Mutating a nanobody against a single-stranded DNA-binding protein

The starting design is a nanobody that sits across several strands and neighbouring loops of its target, the single-stranded DNA-binding protein of Lacticaseibacillus.

Target sequence: MNNVNLIGRIATDVKTGNGVVSSLLAVHRIYHSQDGQDTDFIPLSVFGHQADNFEKMVKKGQMIGIDGSIKTSEYIDKSTGEKKYGWSVALSHFYLLDSGHHDASPKA

Starting nanobody: QLQLVESGGGLVQAGGSMRLSCAASRNIADYEVGWHRQAPGKQRELVAKILLDRTYYADSVKGRFTISRDNTKNTVYLQMNSLKVEDTAVYYCAALDLLRREHYWGQGTQVTVSS

Numbering runs sequentially along each chain and follows no antibody scheme. The nanobody's CDR1 touches target Thr12, and its CDR2 gathers around target Phe41. CDR3 reaches from the target's Lys15 and Leu24 across to its Tyr75 and Asp77, while framework Trp105 meets target Ser79. All structures and effects here come from computation, with designs judged by scoring their interfaces, and none from experiment.

What does D53T do in CDR2, where Asp53 only grazes target Phe41? Computed binding goes up, and this variant becomes the current lead. Thr53 just brushes target Gln37 and Phe41, so its own contacts hardly explain the gain. Elsewhere, binder Arg100 trades a close approach to the like-charged target Lys15 for a hydrogen bond to the backbone of target Thr16.

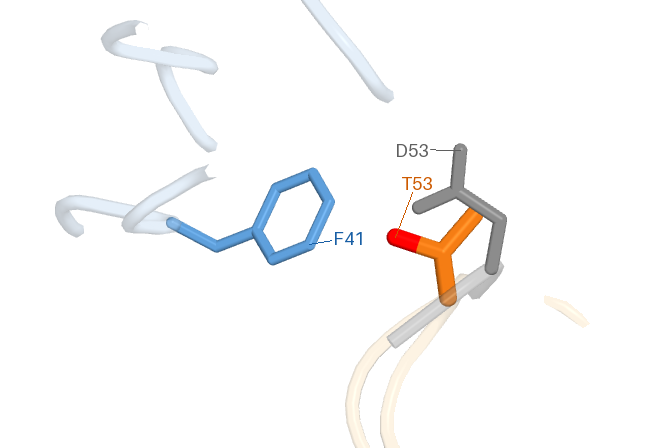
D53T beside target Phe41, with the old side chain gray, the new one orange and the target blue. These views use one predicted model apiece and draw its polar contacts as dashes; the text follows the consensus of the predictions, so the two can differ.

Suppose that lightly touching threonine swaps its hydroxyl for a methyl, through T53V: what follows? The modelled interaction gets weaker, so Thr53 stays. Valine does pack against target Phe41, which suggests that a small, neutral, polar group suits this spot more than extra hydrophobic contact does.

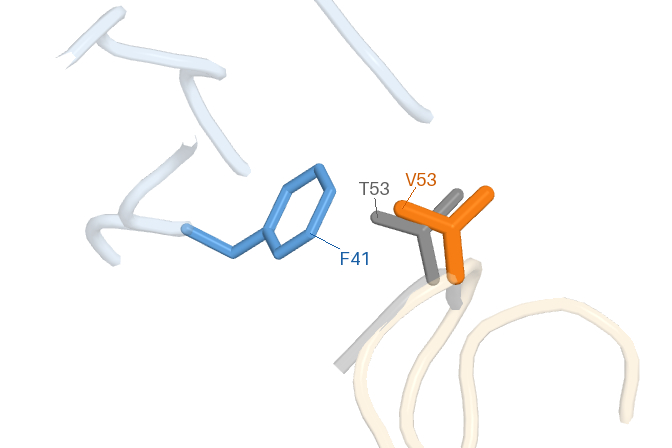
T53V next to target Phe41.

In CDR1, Asp30 rests on target Thr12, close to the negative charge of target Asp13. How does D30G fare? It is inferior by the score and is set aside. Glycine removes the repulsion but only skims target Thr12 and Leu24. Lost packing, or a floppier loop, may outweigh the relief.

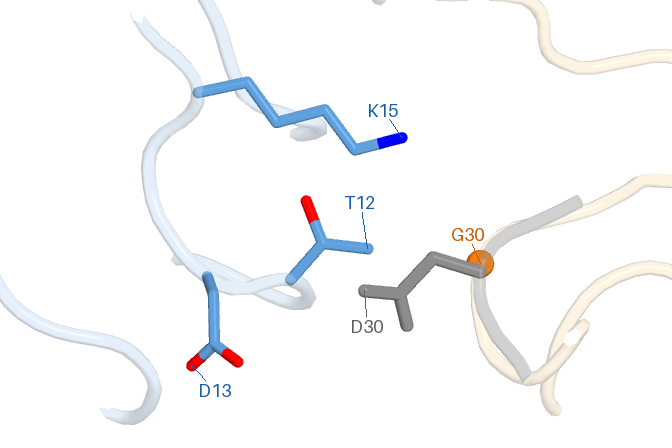
D30G with target Thr12, Asp13 and Lys15.

Binder Leu52 lies against target Phe41, while Arg100 in CDR3 touches target Lys15 and bonds to the backbone of target Thr16. What if L52Y and R100E come together? Computed binding goes down sharply, and the current lead stands. The variant cannot be placed reliably on the target. The bulkier ring or the reversed charge could be responsible, but this step cannot separate them.

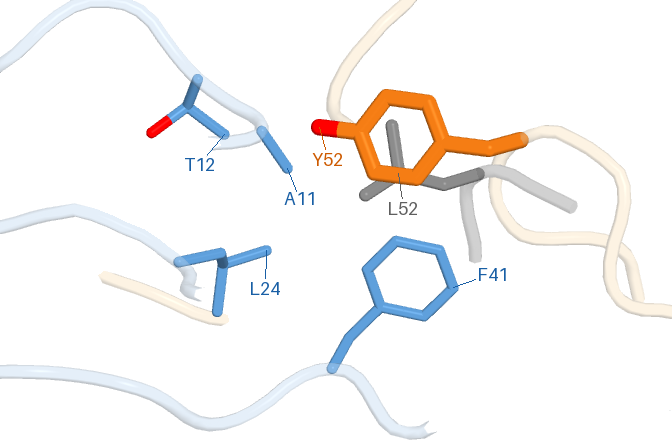
L52Y among target Ala11, Thr12, Leu24 and Phe41.

And how about T53D with H103D, given that binder Thr53 brushes target Gln37 and Phe41, and His103 in CDR3 packs and hydrogen-bonds with target Asp77? The pair is predicted to weaken binding, and neither mutation is kept. Asp53 has no lasting contact, while Asp103 forms a salt bridge with target Lys84 but presses its charge against target Asp77. Binder Arg54 also loses a salt bridge to target Asp40, and binder Arg100 its backbone bond. Repulsion is plausible, though undoing the first step could suffice.

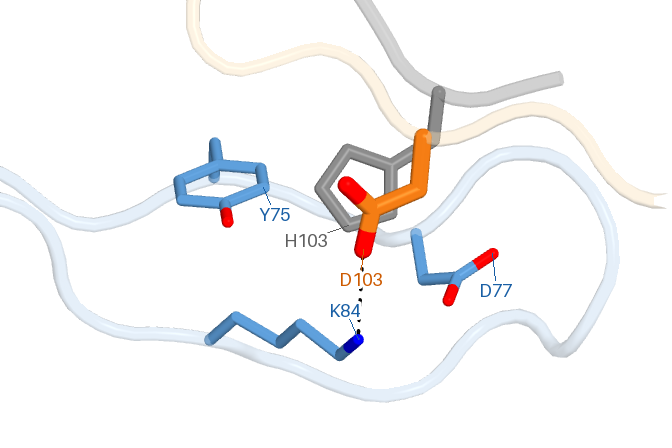
H103D near target Tyr75, Asp77 and Lys84.

Leu99 in CDR3 nestles among target Lys15, Ser22, Ser23, Leu24 and Pro43. What comes of moving its branch point with L99I? The modelled interaction gets weaker, and leucine is retained. Isoleucine misses target Lys15 and Pro43, probably because its shape fills the site less well. Target Lys15 also switches its salt bridge from binder Asp97 to binder Asp30.

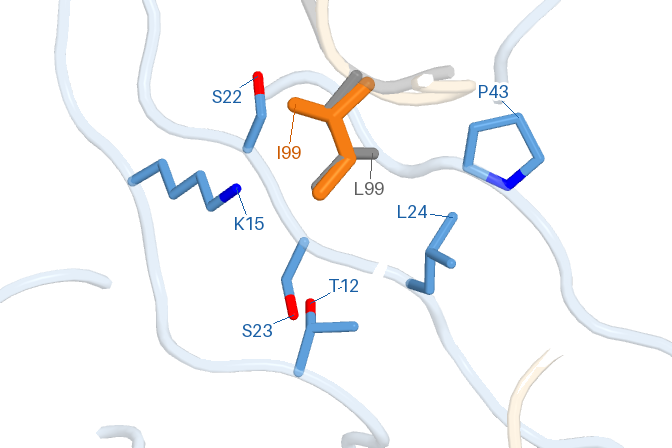
L99I amid target Lys15, Ser22, Ser23, Leu24 and Pro43.

Next door, binder Arg100 still leans on target Lys15 and bonds to the backbone of target Thr16. How does R100K compare? Computed binding is essentially unchanged, and the current lead keeps arginine. Lysine makes no persistent contact with the target, so the arginine's contacts seem to add little on balance.

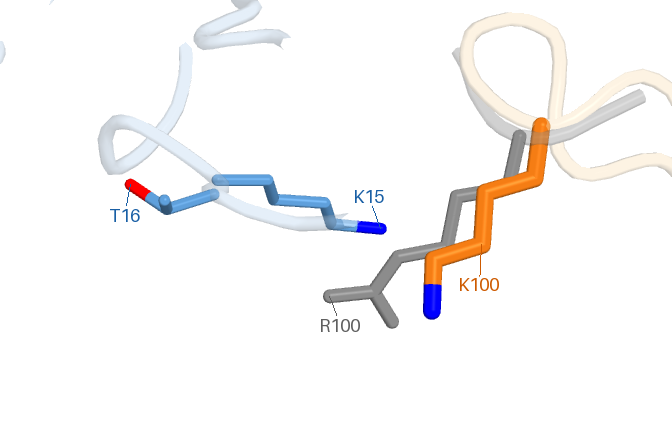
R100K beside target Lys15 and Thr16.

Binder Arg101 hydrogen-bonds to target Ser73 and the backbone of target Trp87, and lies against the target's Tyr75 and Gly86. What happens when R101E reverses its charge? The variant is superior by the score and becomes the current lead. Glu101 keeps only the bond to target Ser73 and the packing on target Tyr75. Contacts alone do not explain this, although an acid may be more comfortable on a face that carries target Lys15 and Lys84.

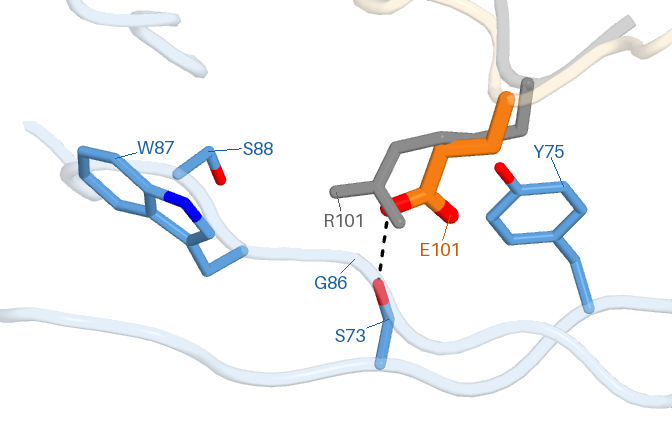
R101E with target Ser73, Tyr75, Gly86 and Trp87.

Now take T55I together with H103T. Binder Thr55 bonds through its backbone to target Gln37, and binder His103 packs and bonds with target Asp77. Which way does this go? The modelled interaction gets stronger, and both mutations are carried forward. Ile55 preserves the backbone bond, which needs no particular side chain, and Thr103 touches target Asp77 without a hydrogen bond. No new contact accounts for the gain, and neither mutation can be credited alone.

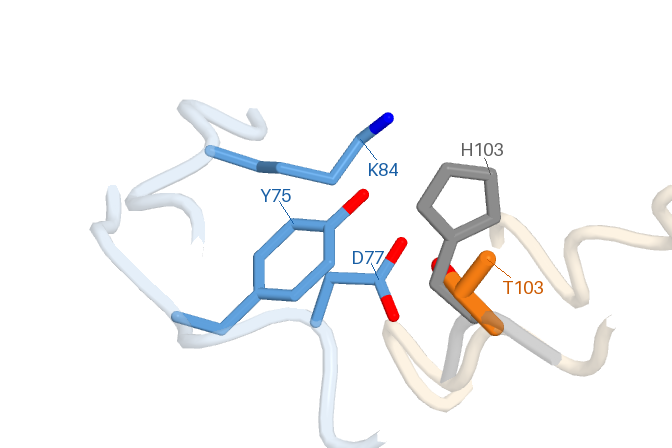
H103T near target Tyr75, Asp77 and Lys84.

In CDR2, Leu51 sits against target Leu24 and Phe41. What is the effect of L51R? It is predicted to weaken binding greatly and is dropped. No dependable bound arrangement emerges, presumably because a long, charged side chain is costly to bury against two hydrophobic residues.

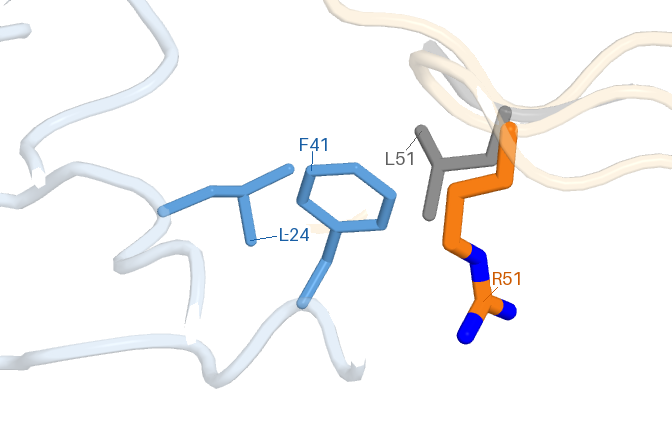
L51R laid onto the earlier design's pose, with target Leu24 and Phe41.

What would an aromatic ring do, through L99F, where binder Leu99 meets the target's Lys15, Ser22, Ser23, Leu24 and Pro43? Computed binding goes far down, so leucine remains. Phenylalanine keeps those partners except Pro43, but other contacts break: binder Leu51 leaves target Phe41, binder Leu96 leaves target Tyr75, and binder Asp97 loses its salt bridge to target Lys15. The ring may lever the nanobody out of position, and new contacts from binder Thr53 and Trp105 do not compensate.

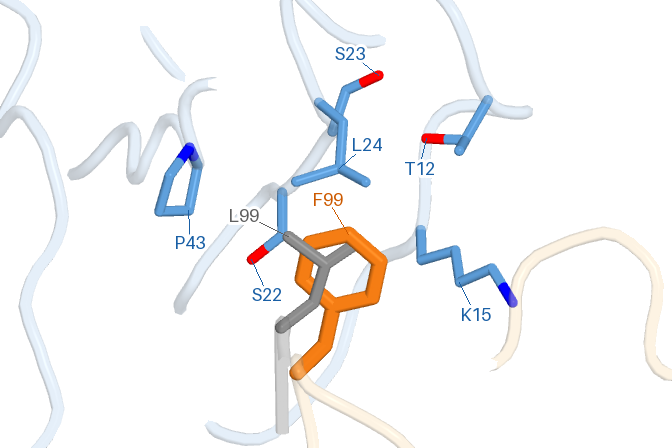
L99F amid target Lys15, Ser22, Ser23, Leu24 and Pro43.

Arg54 in CDR2 touches target Gln37, Thr39 and Phe41, bonds to that threonine's backbone, and forms a salt bridge with target Asp40, all close to the positive target Arg29. Where does R54N leave us? The mutation is predicted to strengthen binding and joins the current lead. Asn54 keeps the backbone bond and the packing on target Gln37 and Phe41, while binder Leu51 slips off target Leu24. Shedding the repulsion while holding that bond seems worth more than the salt bridge.

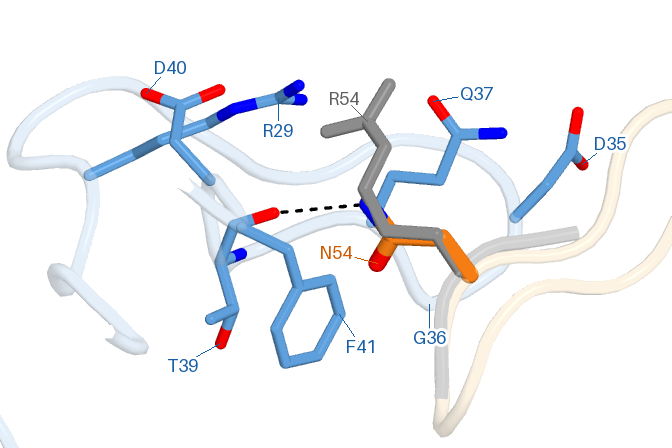
R54N with target Arg29, Gln37, Thr39, Asp40 and Phe41.

Binder Thr103 rests on target Asp77, so what does T103V make of that contact? The two designs are about level by the score, and threonine stays. Valine touches target Asp77 and Lys84, while binder Trp105 loses its packing on target Ser79. These changes may cancel, and the hydroxyl appears dispensable.

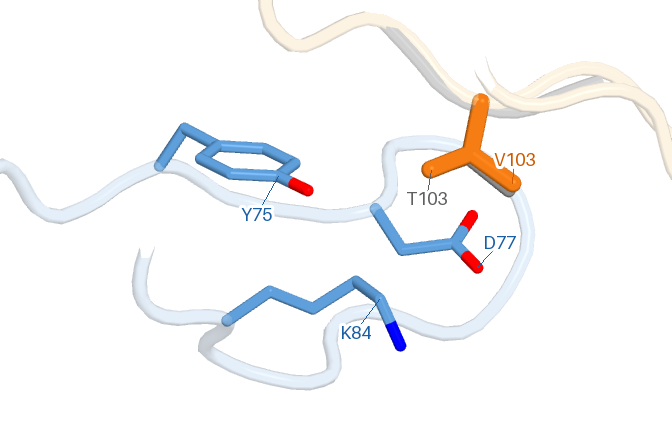
T103V beside target Tyr75, Asp77 and Lys84.

What about L99K, which puts a flexible, charged chain where binder Leu99 lies between target Lys15, Leu24 and Pro43? The modelled interaction gets much weaker, and the mutation is discarded. There is no trustworthy pose to inspect, but burying a positive charge beside target Lys15 is likely to be expensive.

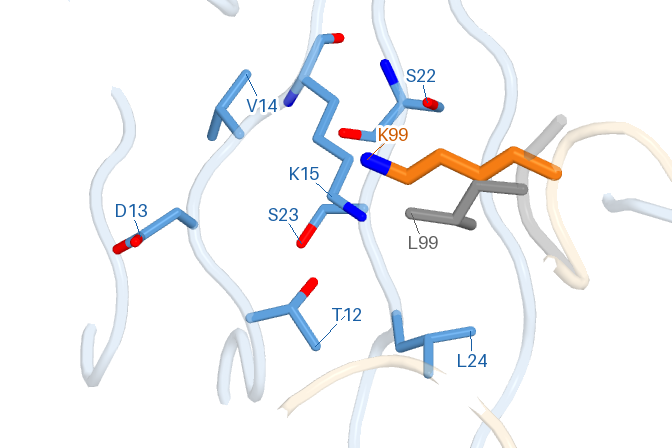
L99K laid onto the earlier design's pose, with target Lys15, Ser22, Ser23 and Leu24.

In the current lead, binder Asp30 touches target Thr12 and binder Leu51 touches target Phe41. How do D30M and L51F perform together? They are far inferior by the score, and neither is kept. The nanobody's placement becomes uncertain. Crowding by the new ring is one possibility and loss of the aspartate another, and this step isolates neither.

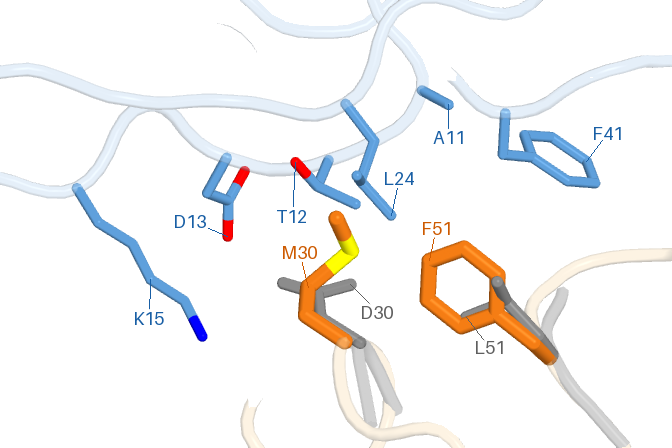
D30M and L51F laid onto the earlier design's pose, with target Thr12, Asp13, Leu24 and Phe41.

Binder Leu52 now spans target Thr12 and Phe41. What does its isomer do in L52I? Computed binding holds about steady, and the current lead is unchanged. Isoleucine packs only against target Phe41, suggesting that this hydrophobic contact matters more than the one with target Thr12.

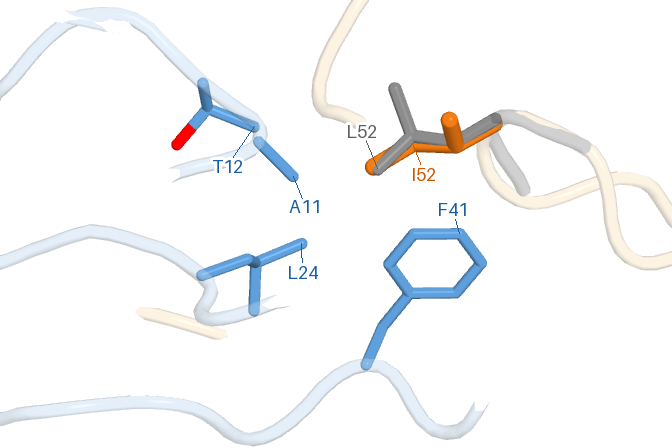
L52I among target Ala11, Thr12, Leu24 and Phe41.

What if L51S puts a small, polar residue where binder Leu51 meets target Phe41? Computed binding goes down steeply, and leucine keeps its place. The model settles on no convincing complex. Serine probably leaves the target's ring without a hydrophobic partner that it needs.

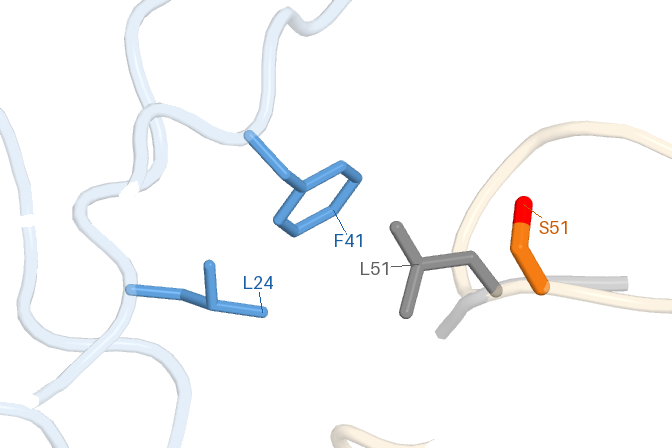
L51S next to target Leu24 and Phe41.

Binder Asn54 lies on target Gln37 and Phe41 and bonds to the backbone of target Thr39. What difference does an extra methylene make in N54Q? The variant is inferior by the score, so asparagine stays. Gln54 retains only target Phe41, although binder Leu51 regains target Leu24. The longer chain likely carries its amide past the spot where the bond can form.

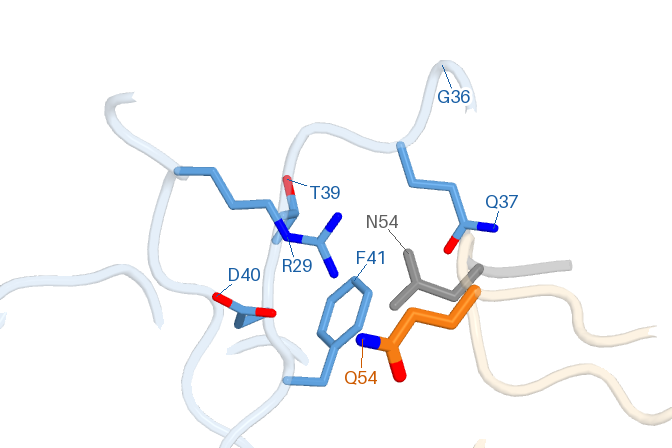
N54Q with target Gln37, Thr39 and Phe41.

And what does L51N do, replacing the binder leucine on target Phe41 with an amide of similar size? It is predicted to weaken binding severely and is not adopted. No reliable pose is found. Taken with arginine and serine, this suggests that the position needs hydrophobic character, and that size alone is not enough.

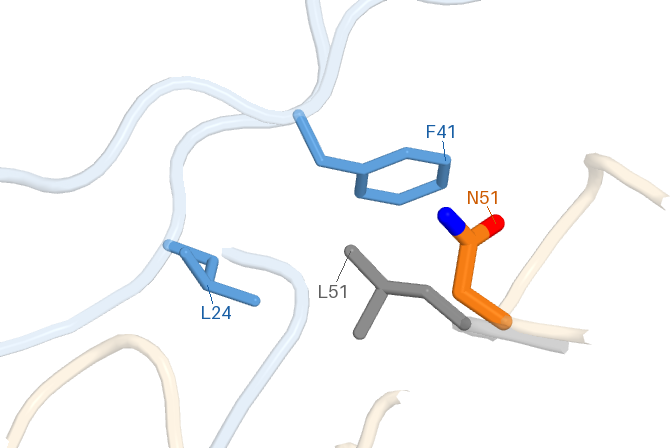
L51N beside target Leu24 and Phe41.

The best design overall therefore carries D53T, R54N, T55I, R101E and H103T. It is far superior to the start by the score, and its interface is predicted with confidence.

Final nanobody: QLQLVESGGGLVQAGGSMRLSCAASRNIADYEVGWHRQAPGKQRELVAKILLTNIYYADSVKGRFTISRDNTKNTVYLQMNSLKVEDTAVYYCAALDLLREETYWGQGTQVTVSS

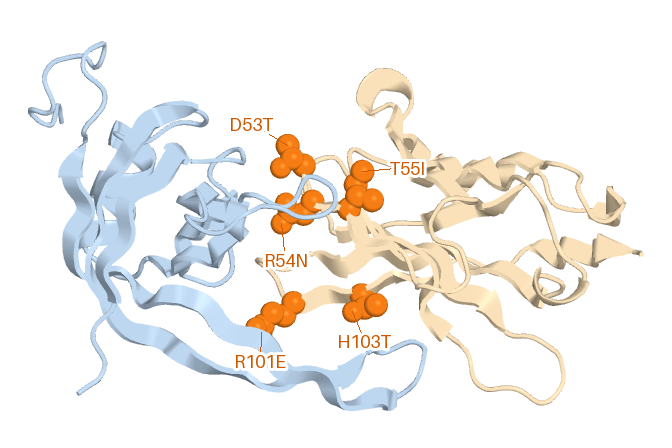
The whole final complex, with the target pale blue, the nanobody pale orange and the side chains that differ from the start as orange spheres.

So what does this target want from a binder? Above all, the predictions favor two leucines: binder Leu51 against target Phe41, and binder Leu99 among target Lys15, Ser22, Ser23, Leu24 and Pro43. They disfavor polar or charged residues at position 51, and a shifted branch, a ring or a positive charge at 99. Binder position 52 also covers target Phe41 and accepts leucine or isoleucine.

Around these anchors, the predictions favor compact, neutral, polar residues in CDR2: threonine at 53 over aspartate or valine, and asparagine at 54, which reaches the backbone of target Thr39 without bringing a positive charge near target Arg29. They prefer aspartate to glycine at binder position 30, and glutamate to arginine at 101, facing target Ser73 and Tyr75. Arginine or lysine serves at binder position 100, and threonine or valine at 103, while binder Ile55, favored only as part of a pair, holds target Gln37 through its backbone. Contacts are not worth adding for their own sake, since at binder positions 54 and 101 a shorter side chain that touches less gives stronger computed binding than the original arginine.